Designing a minibinder against an AIDA repeat-containing protein

The target is an AIDA repeat-containing protein from Escherichia coli, possibly a single domain of it.

Target sequence: GDQTVHGHALDTTLNGGYQYVHNGGTASGTVVNSDGWQIIKEGGLADFTTVNQKGKLQVNAGGTATNVPLKQGGALVTSTAATVLGSNRLGNFSVENGMADNVVLENGGRLDVLSGHTATNTHVDEGGTLDVRSGGTATTVSMRAGSVLLADSGASISGHYDDGGMFSIGDGRAAGLTLGTGSVFTLQEGDSTRDTTVNGGQLTAHGGTLEGTTTLNNGATLTLSGKTVNNDTLTIREGDALLQGGSLTGNGSVE

The starting binder has 63 residues, forming two helices joined by a loop.

Starting sequence: MSEEDKAFFAELKAIIKQFRIRMFGLFMMSDVDTPEQRERFLEQKQDLTNEFFNKVEKLIERR

Co-folded model of the target and the binder:
Amino acid sequence: GDQTVHGHALDTTLNGGYQYVHNGGTASGTVVNSDGWQIIKEGGLADFTTVNQKGKLQVNAGGTATNVPLKQGGALVTSTAATVLGSNRLGNFSVENGMADNVVLENGGRLDVLSGHTATNTHVDEGGTLDVRSGGTATTVSMRAGSVLLADSGASISGHYDDGGMFSIGDGRAAGLTLGTGSVFTLQEGDSTRDTTVNGGQLTAHGGTLEGTTTLNNGATLTLSGKTVNNDTLTIREGDALLQGGSLTGNGSVE
Amino acid sequence: MSEEDKAFFAELKAIIKQFRIRMFGLFMMSDVDTPEQRERFLEQKQDLTNEFFNKVEKLIERR
Repeated sequence: GDQTVHGHALDTTLNGGYQYVHNGGTASGTVVNSDGWQIIKEGGLADFTTVNQKGKLQVNAGGTATNVPLKQGGALVTSTAATVLGSNRLGNFSVENGMADNVVLENGGRLDVLSGHTATNTHVDEGGTLDVRSGGTATTVSMRAGSVLLADSGASISGHYDDGGMFSIGDGRAAGLTLGTGSVFTLQEGDSTRDTTVNGGQLTAHGGTLEGTTTLNNGATLTLSGKTVNNDTLTIREGDALLQGGSLTGNGSVE
Repeated sequence: MSEEDKAFFAELKAIIKQFRIRMFGLFMMSDVDTPEQRERFLEQKQDLTNEFFNKVEKLIERR
């Protein structure tokens, strides 16, 4: 069942079901267990919400949640237009004033970094999603297996993977990307990639330039629909280069 | 299926996936209790829809 809070709720335990904290409402001491979902709407306030494994805390734009212990396996769902202050397995985290820091996204967790906003030290683990809109910036992103990164062409992102490999996206350039199964990166005319590993995912090129070593592995695809220039090595270990009216030219090699 | 057809459908699937993830996020995290909130939601929904169709139209043009 659902609980709707327009006044004050104290020490609610969610063992499934929903708690909605509306504008002007407050919730203090809520414990969100498996299949429970606390939703803080615009103008709502939660304080001392504990999110346990398989619990979910959602904080909408203009909502506020403070003193949030986010336990391993708990899901935080929010955007940079919200205010969320708490702790996770790595220490204190915050989302406030259009800036997110040290947020852990797992098990259905999600952070949307809006235009003009920033995120630092975002940890995207299995089942987590980081979505960086055009004009948004995310630095020191840690991507683990089973995580999802979405980015618009105007986004600026840098980070690393479990193996220590570094990646970046910005200013028409993408470097060091590893695209796992289900992941897609699109290279536009005038843009470039450097040292891209497509490991089960897809690299789509509508033109642009491939620099360094581009590797297709684990059933990956490179889809070409414009004149893409390869200046270095394209290594196809297990995957396909697919043509949709495009071509691959340049002084590089294909192995 | 031709290599051109495979490439077309692979890219289409990717466009649809991004659209679904972003639209789902919008529906999940949008408040629609006030007229102002509903207006913001509809504007954001239109923006995502326009982005989606623009990508699909460009994909078709490249075929």

The site runs across the target's strands and adjoining loops, from Trp37, Lys41 and Glu42, past Arg110, Asp131 and Leu150, to His206, Leu242 and Gln244. All structures and binding outcomes here are computed estimates, and none has been measured.

Each candidate is built from and compared with the best design so far, called the parent. Changed residues are the binder's, and the partners they touch are the target's.

In the first helix, Lys6 rests on Leu242. In the loop, Asp31 lies against Lys41 and hydrogen-bonds to Asn60 and the Glu42 backbone. Is weaker binding predicted with K6F and D31L?

Result: Yes, far weaker binding is predicted, and no reliable placement emerges. Leucine cannot make aspartate's side-chain hydrogen bonds, a possible cause, though Phe6 may contribute.

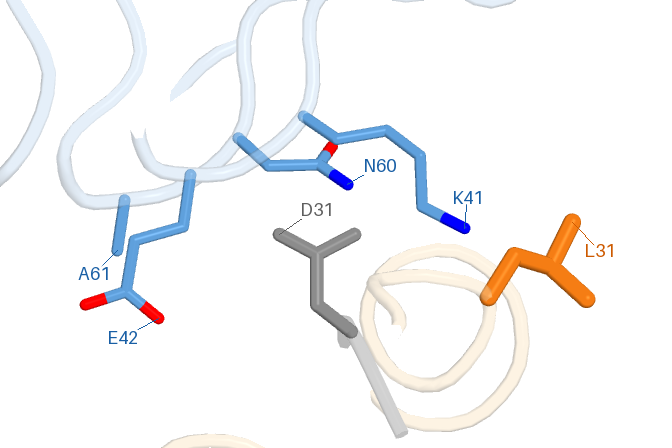
D31L overlaid on the parent's pose near Lys41, Glu42 and Asn60, with the old side chain gray, the new orange and target residues blue. These views use one predicted model apiece and draw its polar contacts as dashes; the text follows the consensus of the predictions, so the two can differ.

Glu3, in the first helix, grazes Ala241 to Leu243. Met28, at that helix's far end, lies against Trp37, Gln58 and Val77. Is complex formation favoured by E3Q and M28L?

Result: It is predicted to be favoured, and this candidate becomes the parent. Gln3 meets Leu242 and hydrogen-bonds to the Ala241 backbone. Leu28 gives up Val77 but keeps Trp37 and Gln58, including a backbone hydrogen bond. The added grip or leucine's less flexible side chain could be responsible.

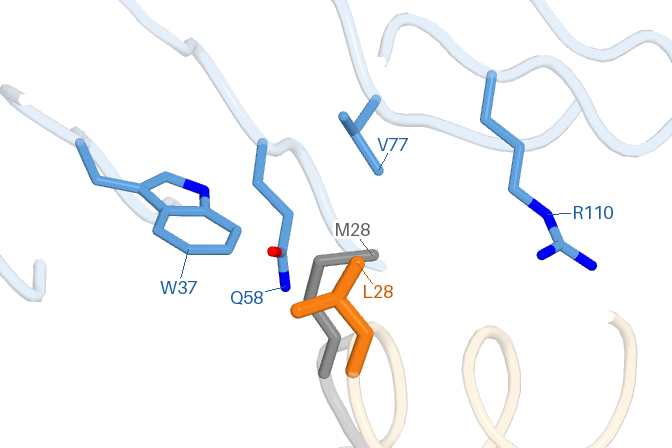
M28L beside Trp37, Gln58 and Val77.

Lys6 touches Leu242, and Ala14, midway along the first helix, touches Val184. Do K6E and A14L reduce predicted affinity?

Result: No, predicted affinity seems steady, and the parent stays. Both contacts persist, although binder Arg62 loses its hydrogen bond to Ser225. Apparently these positions can accept a reversed charge and extra bulk, respectively.

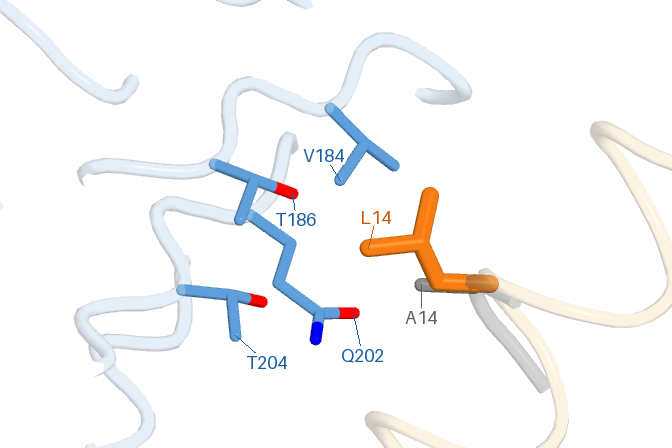
A14L near Val184, Thr186 and Gln202.

Leu59, in the second helix, only brushes Gln244. Does L59N make the modelled binder less sticky toward the target?

Result: No, it is modelled as about equally sticky and is not kept. Asn59 hydrogen-bonds to Gln244, perhaps merely replacing bonds to water.

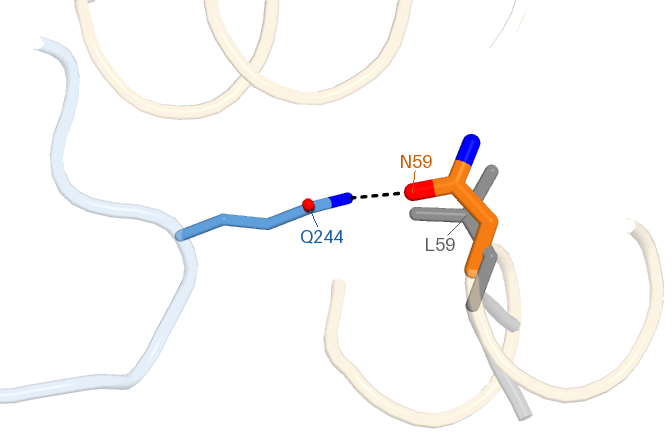
L59N beside Gln244.

In the first helix, Ala7 sits against Leu242 to Gln244, while Glu11 touches Thr204 and hydrogen-bonds to His206. Are A7V and E11Q expected to weaken binding?

Result: No, comparable binding is expected, so the parent stays. Val7 shifts to Gln202 and Thr223, and Gln11 hydrogen-bonds to Thr204. These gains may offset the bonds lost by binder Gln3 and Arg62.

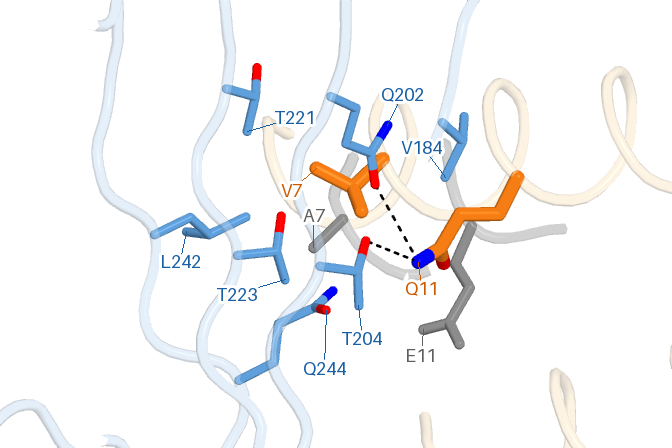
A7V and E11Q near Gln202, Thr204 and Thr223.

Asp31 bonds to Asn60 and the Glu42 backbone, between positive Lys41 and the negative Glu42 side chain. Is complex formation favoured or disfavoured by D31T?

Result: It is strongly disfavoured in the prediction. Thr31 keeps both hydrogen bonds, so they do not explain the drop. Aspartate's shape, or its charge beside Lys41, may matter more than repulsion from Glu42.

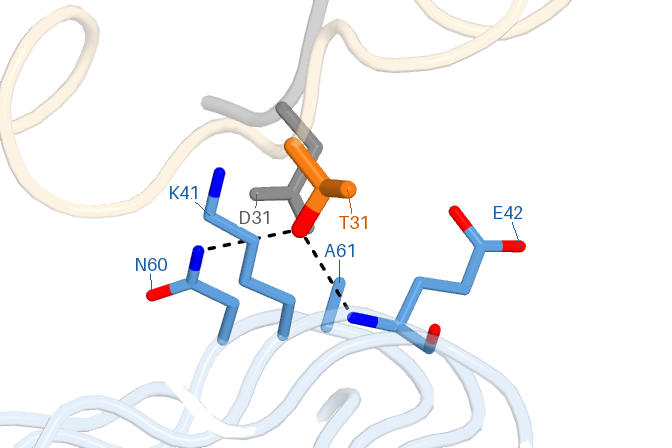
D31T among Lys41, Glu42 and Asn60.

Ala7 nestles against Leu242 to Gln244, and Glu11 bonds to His206. Do A7R and E11K lower computed affinity?

Result: Yes, predicted affinity falls sharply, with no dependable binding arrangement. Long, positive side chains may crowd this stretch, though the pair cannot show which is responsible.

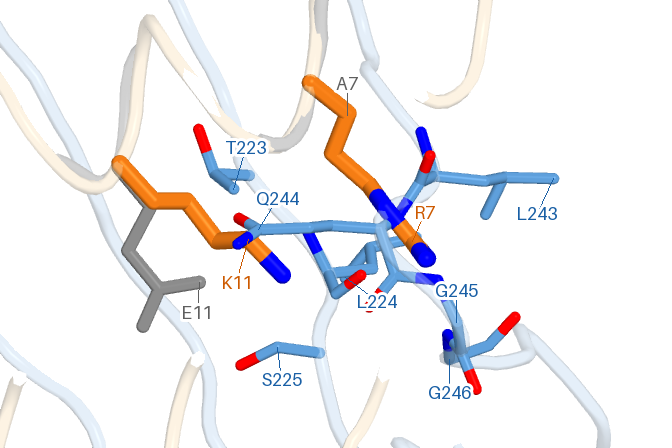
A7R and E11K overlaid on the parent's pose near Thr223, Ser225 and Gln244.

Glu11 contacts Thr204 and His206. Further along the helix, Ile21 covers Leu150 and bonds to Arg110 through its backbone. With E11Y and I21E, is the binder predicted to be less sticky?

Result: Yes, it is computed to be far less sticky. Tyr11 lies on Thr204 and Thr223, Glu21 gains a salt bridge to Arg110, and binder Arg62 loses His206. Tyrosine may displace Arg62, and glutamate is probably a poor partner for nonpolar Leu150.

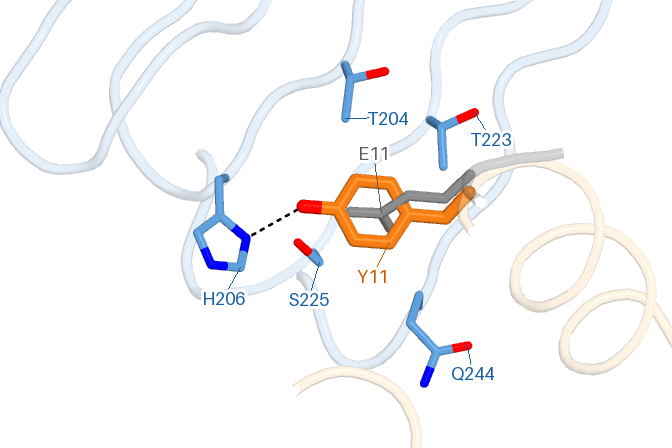
E11Y near Thr204, His206 and Thr223.

Glu4, early in the first helix, skims Leu243 to Gly245, and Asp33 in the loop forms a salt bridge with Lys41. Is poorer binding expected with E4Q and D33N?

Result: Yes, much poorer binding is expected. Gln4 remains peripheral, and Asn33 only brushes the target's His22. The lost salt bridge is a plausible cause, but both changes remove a negative charge.

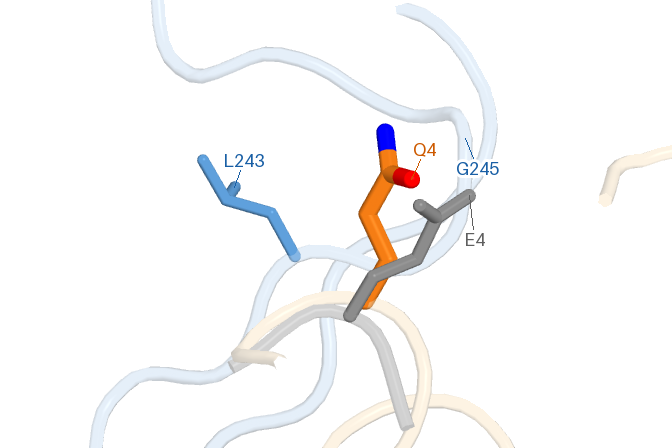
E4Q beside Leu243 and Gly245.

Glu11 hydrogen-bonds to His206, while Gln18, in the same helix, has no lasting partner. Is complex formation favoured or disfavoured by E11I and Q18N?

Result: Neither, according to the prediction, and the parent stays. Ile11 rests on Thr204 and Thr223, and Asn18 grazes Leu150. Packing against the threonines' methyl groups may compensate for the lost hydrogen bond.

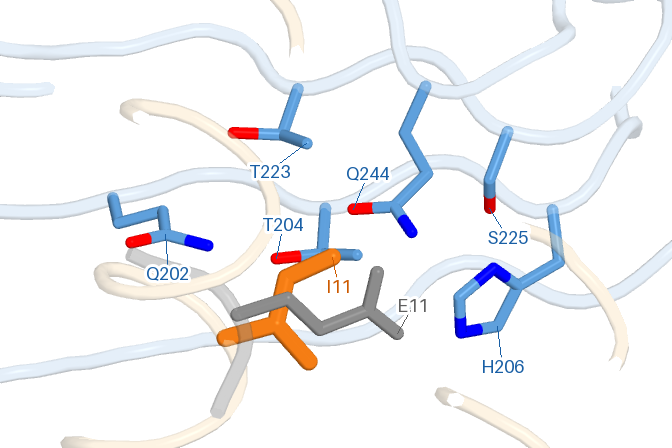
E11I near Thr204, His206 and Thr223.

Leu28 lies against Trp37 and Gln58, and Asp33 pairs with Lys41. Do L28E and D33R reduce modelled affinity?

Result: Yes, predicted affinity drops steeply, and the model finds no convincing placement. Glutamate is a poor match for tryptophan's ring, and arginine would repel Lys41, so either could be the cause.

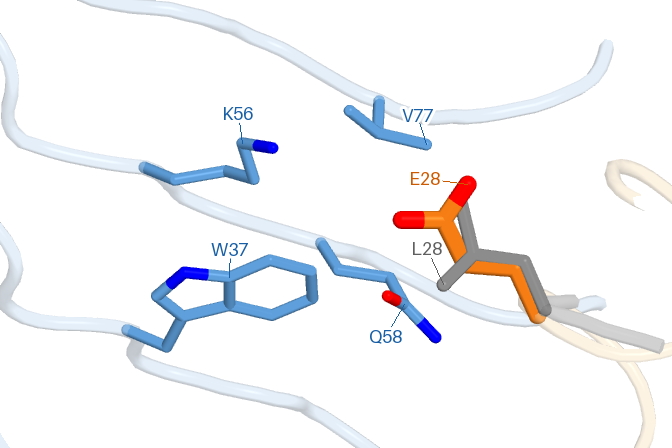
L28E near Trp37, Lys56 and Gln58.

Lys6 leans on Leu242, and Ala7 on Leu242 to Gln244. Are K6L and A7R predicted to make the binder less sticky?

Result: Yes, it is modelled as less sticky. Arg7 hydrogen-bonds to Gln244 and the Leu243 backbone, but Leu6 has no regular partner and binder Gln3 loses its bond to Ala241. Accommodating arginine may push the helix's beginning out of place.

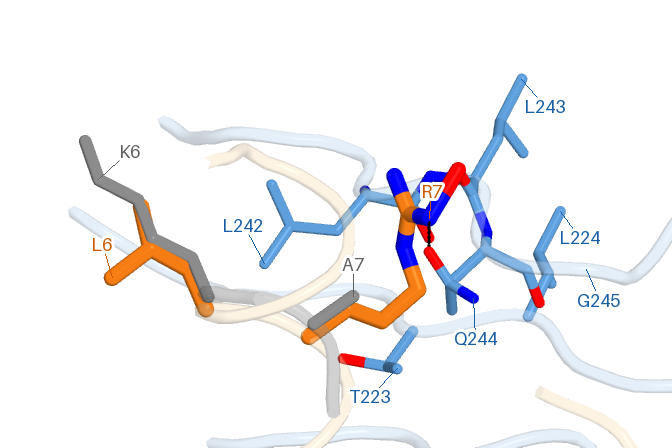
K6L and A7R near Leu242, Leu243 and Gln244.

Ala7 presents just a methyl group to Leu242, Leu243 and Gln244. Is weaker binding expected with A7R alone?

Result: Yes, far weaker binding is expected, with no trustworthy pose. Arginine alone is enough, probably because space is tight. Why it costs less alongside Leu6 is unclear.

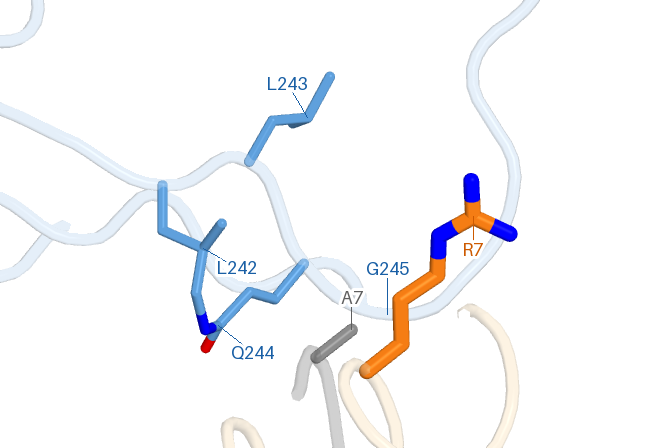
A7R near Leu242, Leu243 and Gln244.

Ile21 rests on Leu150, its backbone bonded to Arg110. Is complex formation favoured by I21V?

Result: No, it is predicted to be disfavoured. Val21 keeps both interactions but is one carbon smaller, so it probably covers Leu150 less fully.

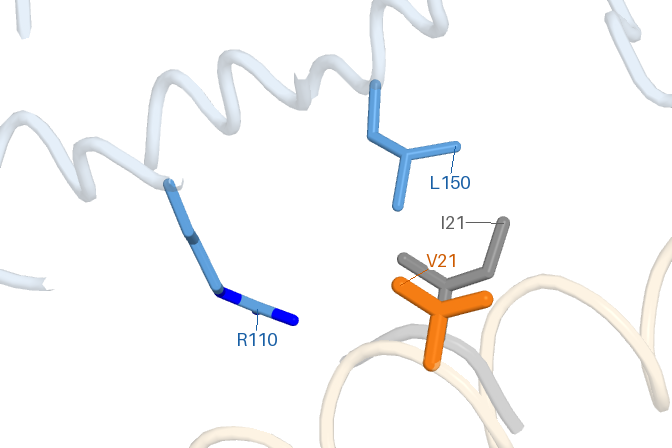
I21V beside Arg110 and Leu150.

Lys6 touches Leu242, and Ile21 engages Leu150 and Arg110. Do K6W and I21W reduce predicted affinity?

Result: Yes, computed affinity decreases greatly. Trp6 hardly reaches Leu242. Trp21 spreads over Arg110, Thr129 and Leu150 but loses the backbone hydrogen bond. Binder Arg22 also loses its salt bridge to Asp152, and binder Arg62 its bond to His206, suggesting that the bulky rings unseat the binder.

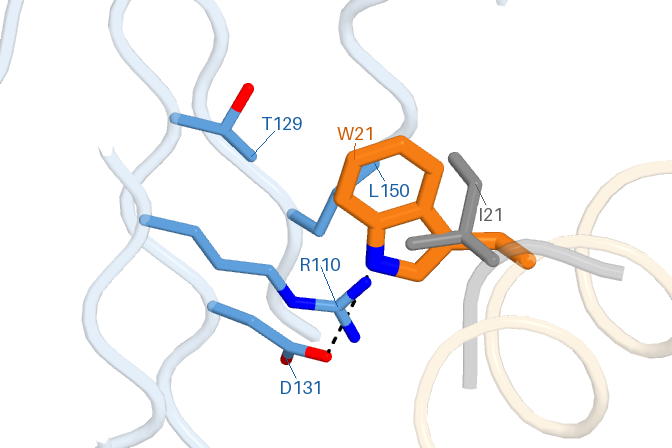
I21W among Arg110, Thr129 and Leu150.

Asp31 bonds to Glu42 and Asn60, and Arg62, ending the second helix, bonds to His206 and Ser225. With D31L and R62A, does the modelled binder become less sticky?

Result: Yes, far less so in the model, which settles on no clear pose. Polar groups disappear at both ends of the interface. Since D31T alone is costly, losing Asp31 could suffice, leaving Arg62's share unknown.

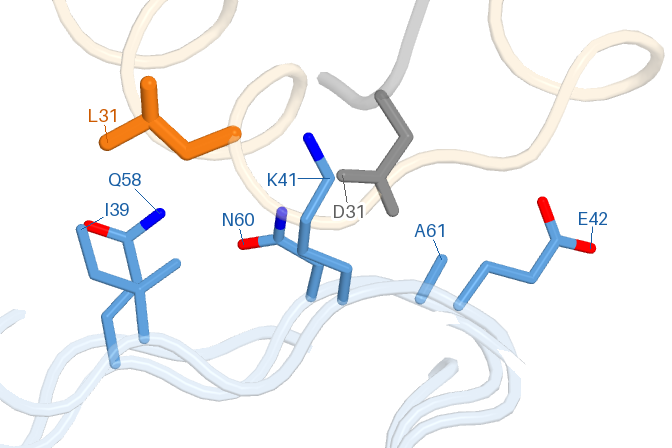
D31L overlaid on the parent's pose near Lys41, Glu42 and Asn60.

Gln44, in the second helix, makes no consistent contact with the target. Is weaker binding predicted with Q44E?

Result: No, better binding is predicted, and this candidate becomes the parent. Glu44 has no steady partner either. Elsewhere in the binder, Ala7 trades Leu242 and Gln244 for a backbone hydrogen bond to Gln202, Gln18 meets Leu150, and Gln3 loses its Ala241 bond. The contacts do not reveal how Glu44 helps, so the effect is presumably indirect.

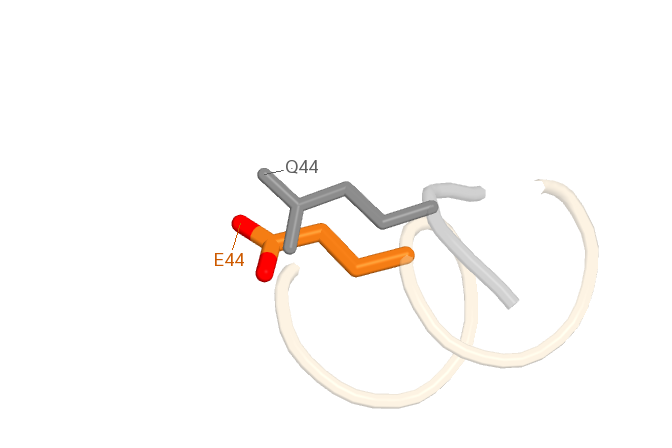
Q44E, with no target residue near enough to draw.

Ile21 engages Leu150 and Arg110, and neighbouring Arg22 forms salt bridges with Asp131 and Asp152, close to positive Arg133. Is complex formation favoured or disfavoured by I21E and R22K?

Result: It is predicted to be disfavoured, so the parent stays. Glu21 still touches Leu150 but loses the bond to Arg110. Lys22 keeps the salt bridges but no longer packs against Asp131. Poorer packing at either position may be the reason.

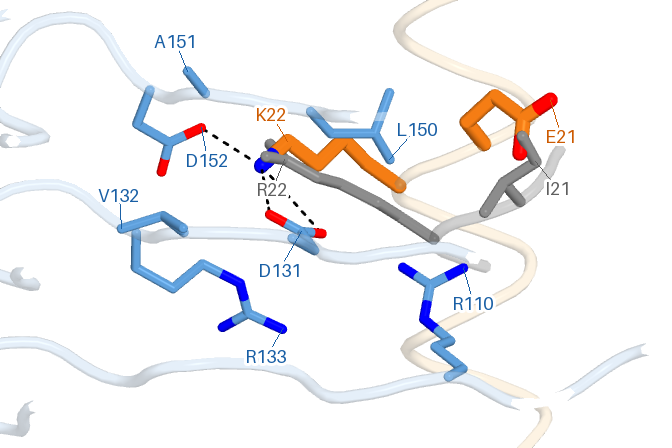
I21E and R22K near Arg110, Asp131, Leu150 and Asp152.

The best design overall carries E3Q, M28L and Q44E. It is predicted to bind far better than the starting design, with a confidently modelled interface.

Final sequence: MSQEDKAFFAELKAIIKQFRIRMFGLFLMSDVDTPEQRERFLEEKQDLTNEFFNKVEKLIERR

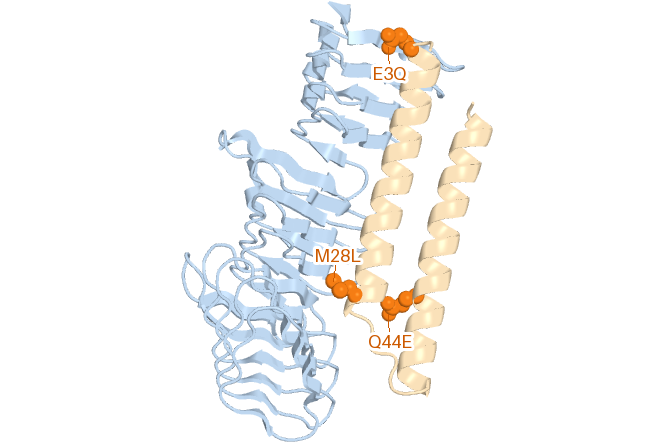
The whole final complex, with the target pale blue, the binder pale orange and side chains that differ from the start as orange spheres.

For this target, the predictions favour an acidic binder loop, with Asp31 against the target's Lys41, Glu42 and Asn60, and Asp33 paired with Lys41. Binder Gln37 and Arg40 also engage Glu42, though neither is varied here. The first helix is best served by nonpolar Leu28 on Trp37, Met29 (also unvaried) on Val77, and Ile21 on Leu150, with positive Arg22 facing Asp131 and Asp152. A small residue suits position 7, and Arg62 reaches His206.

The predictions also favour Glu44, and Gln3 together with Leu28, while binder positions 6, 11, 14, 18 and 59 tolerate some substitutions. They argue against arginine at 7 and against replacing Asp31 or shrinking Ile21. Less certainly, because these changes come in pairs, they discourage aromatic rings at 6, 11 and 21, glutamate at 21 and 28, and removing the negative charge at 33.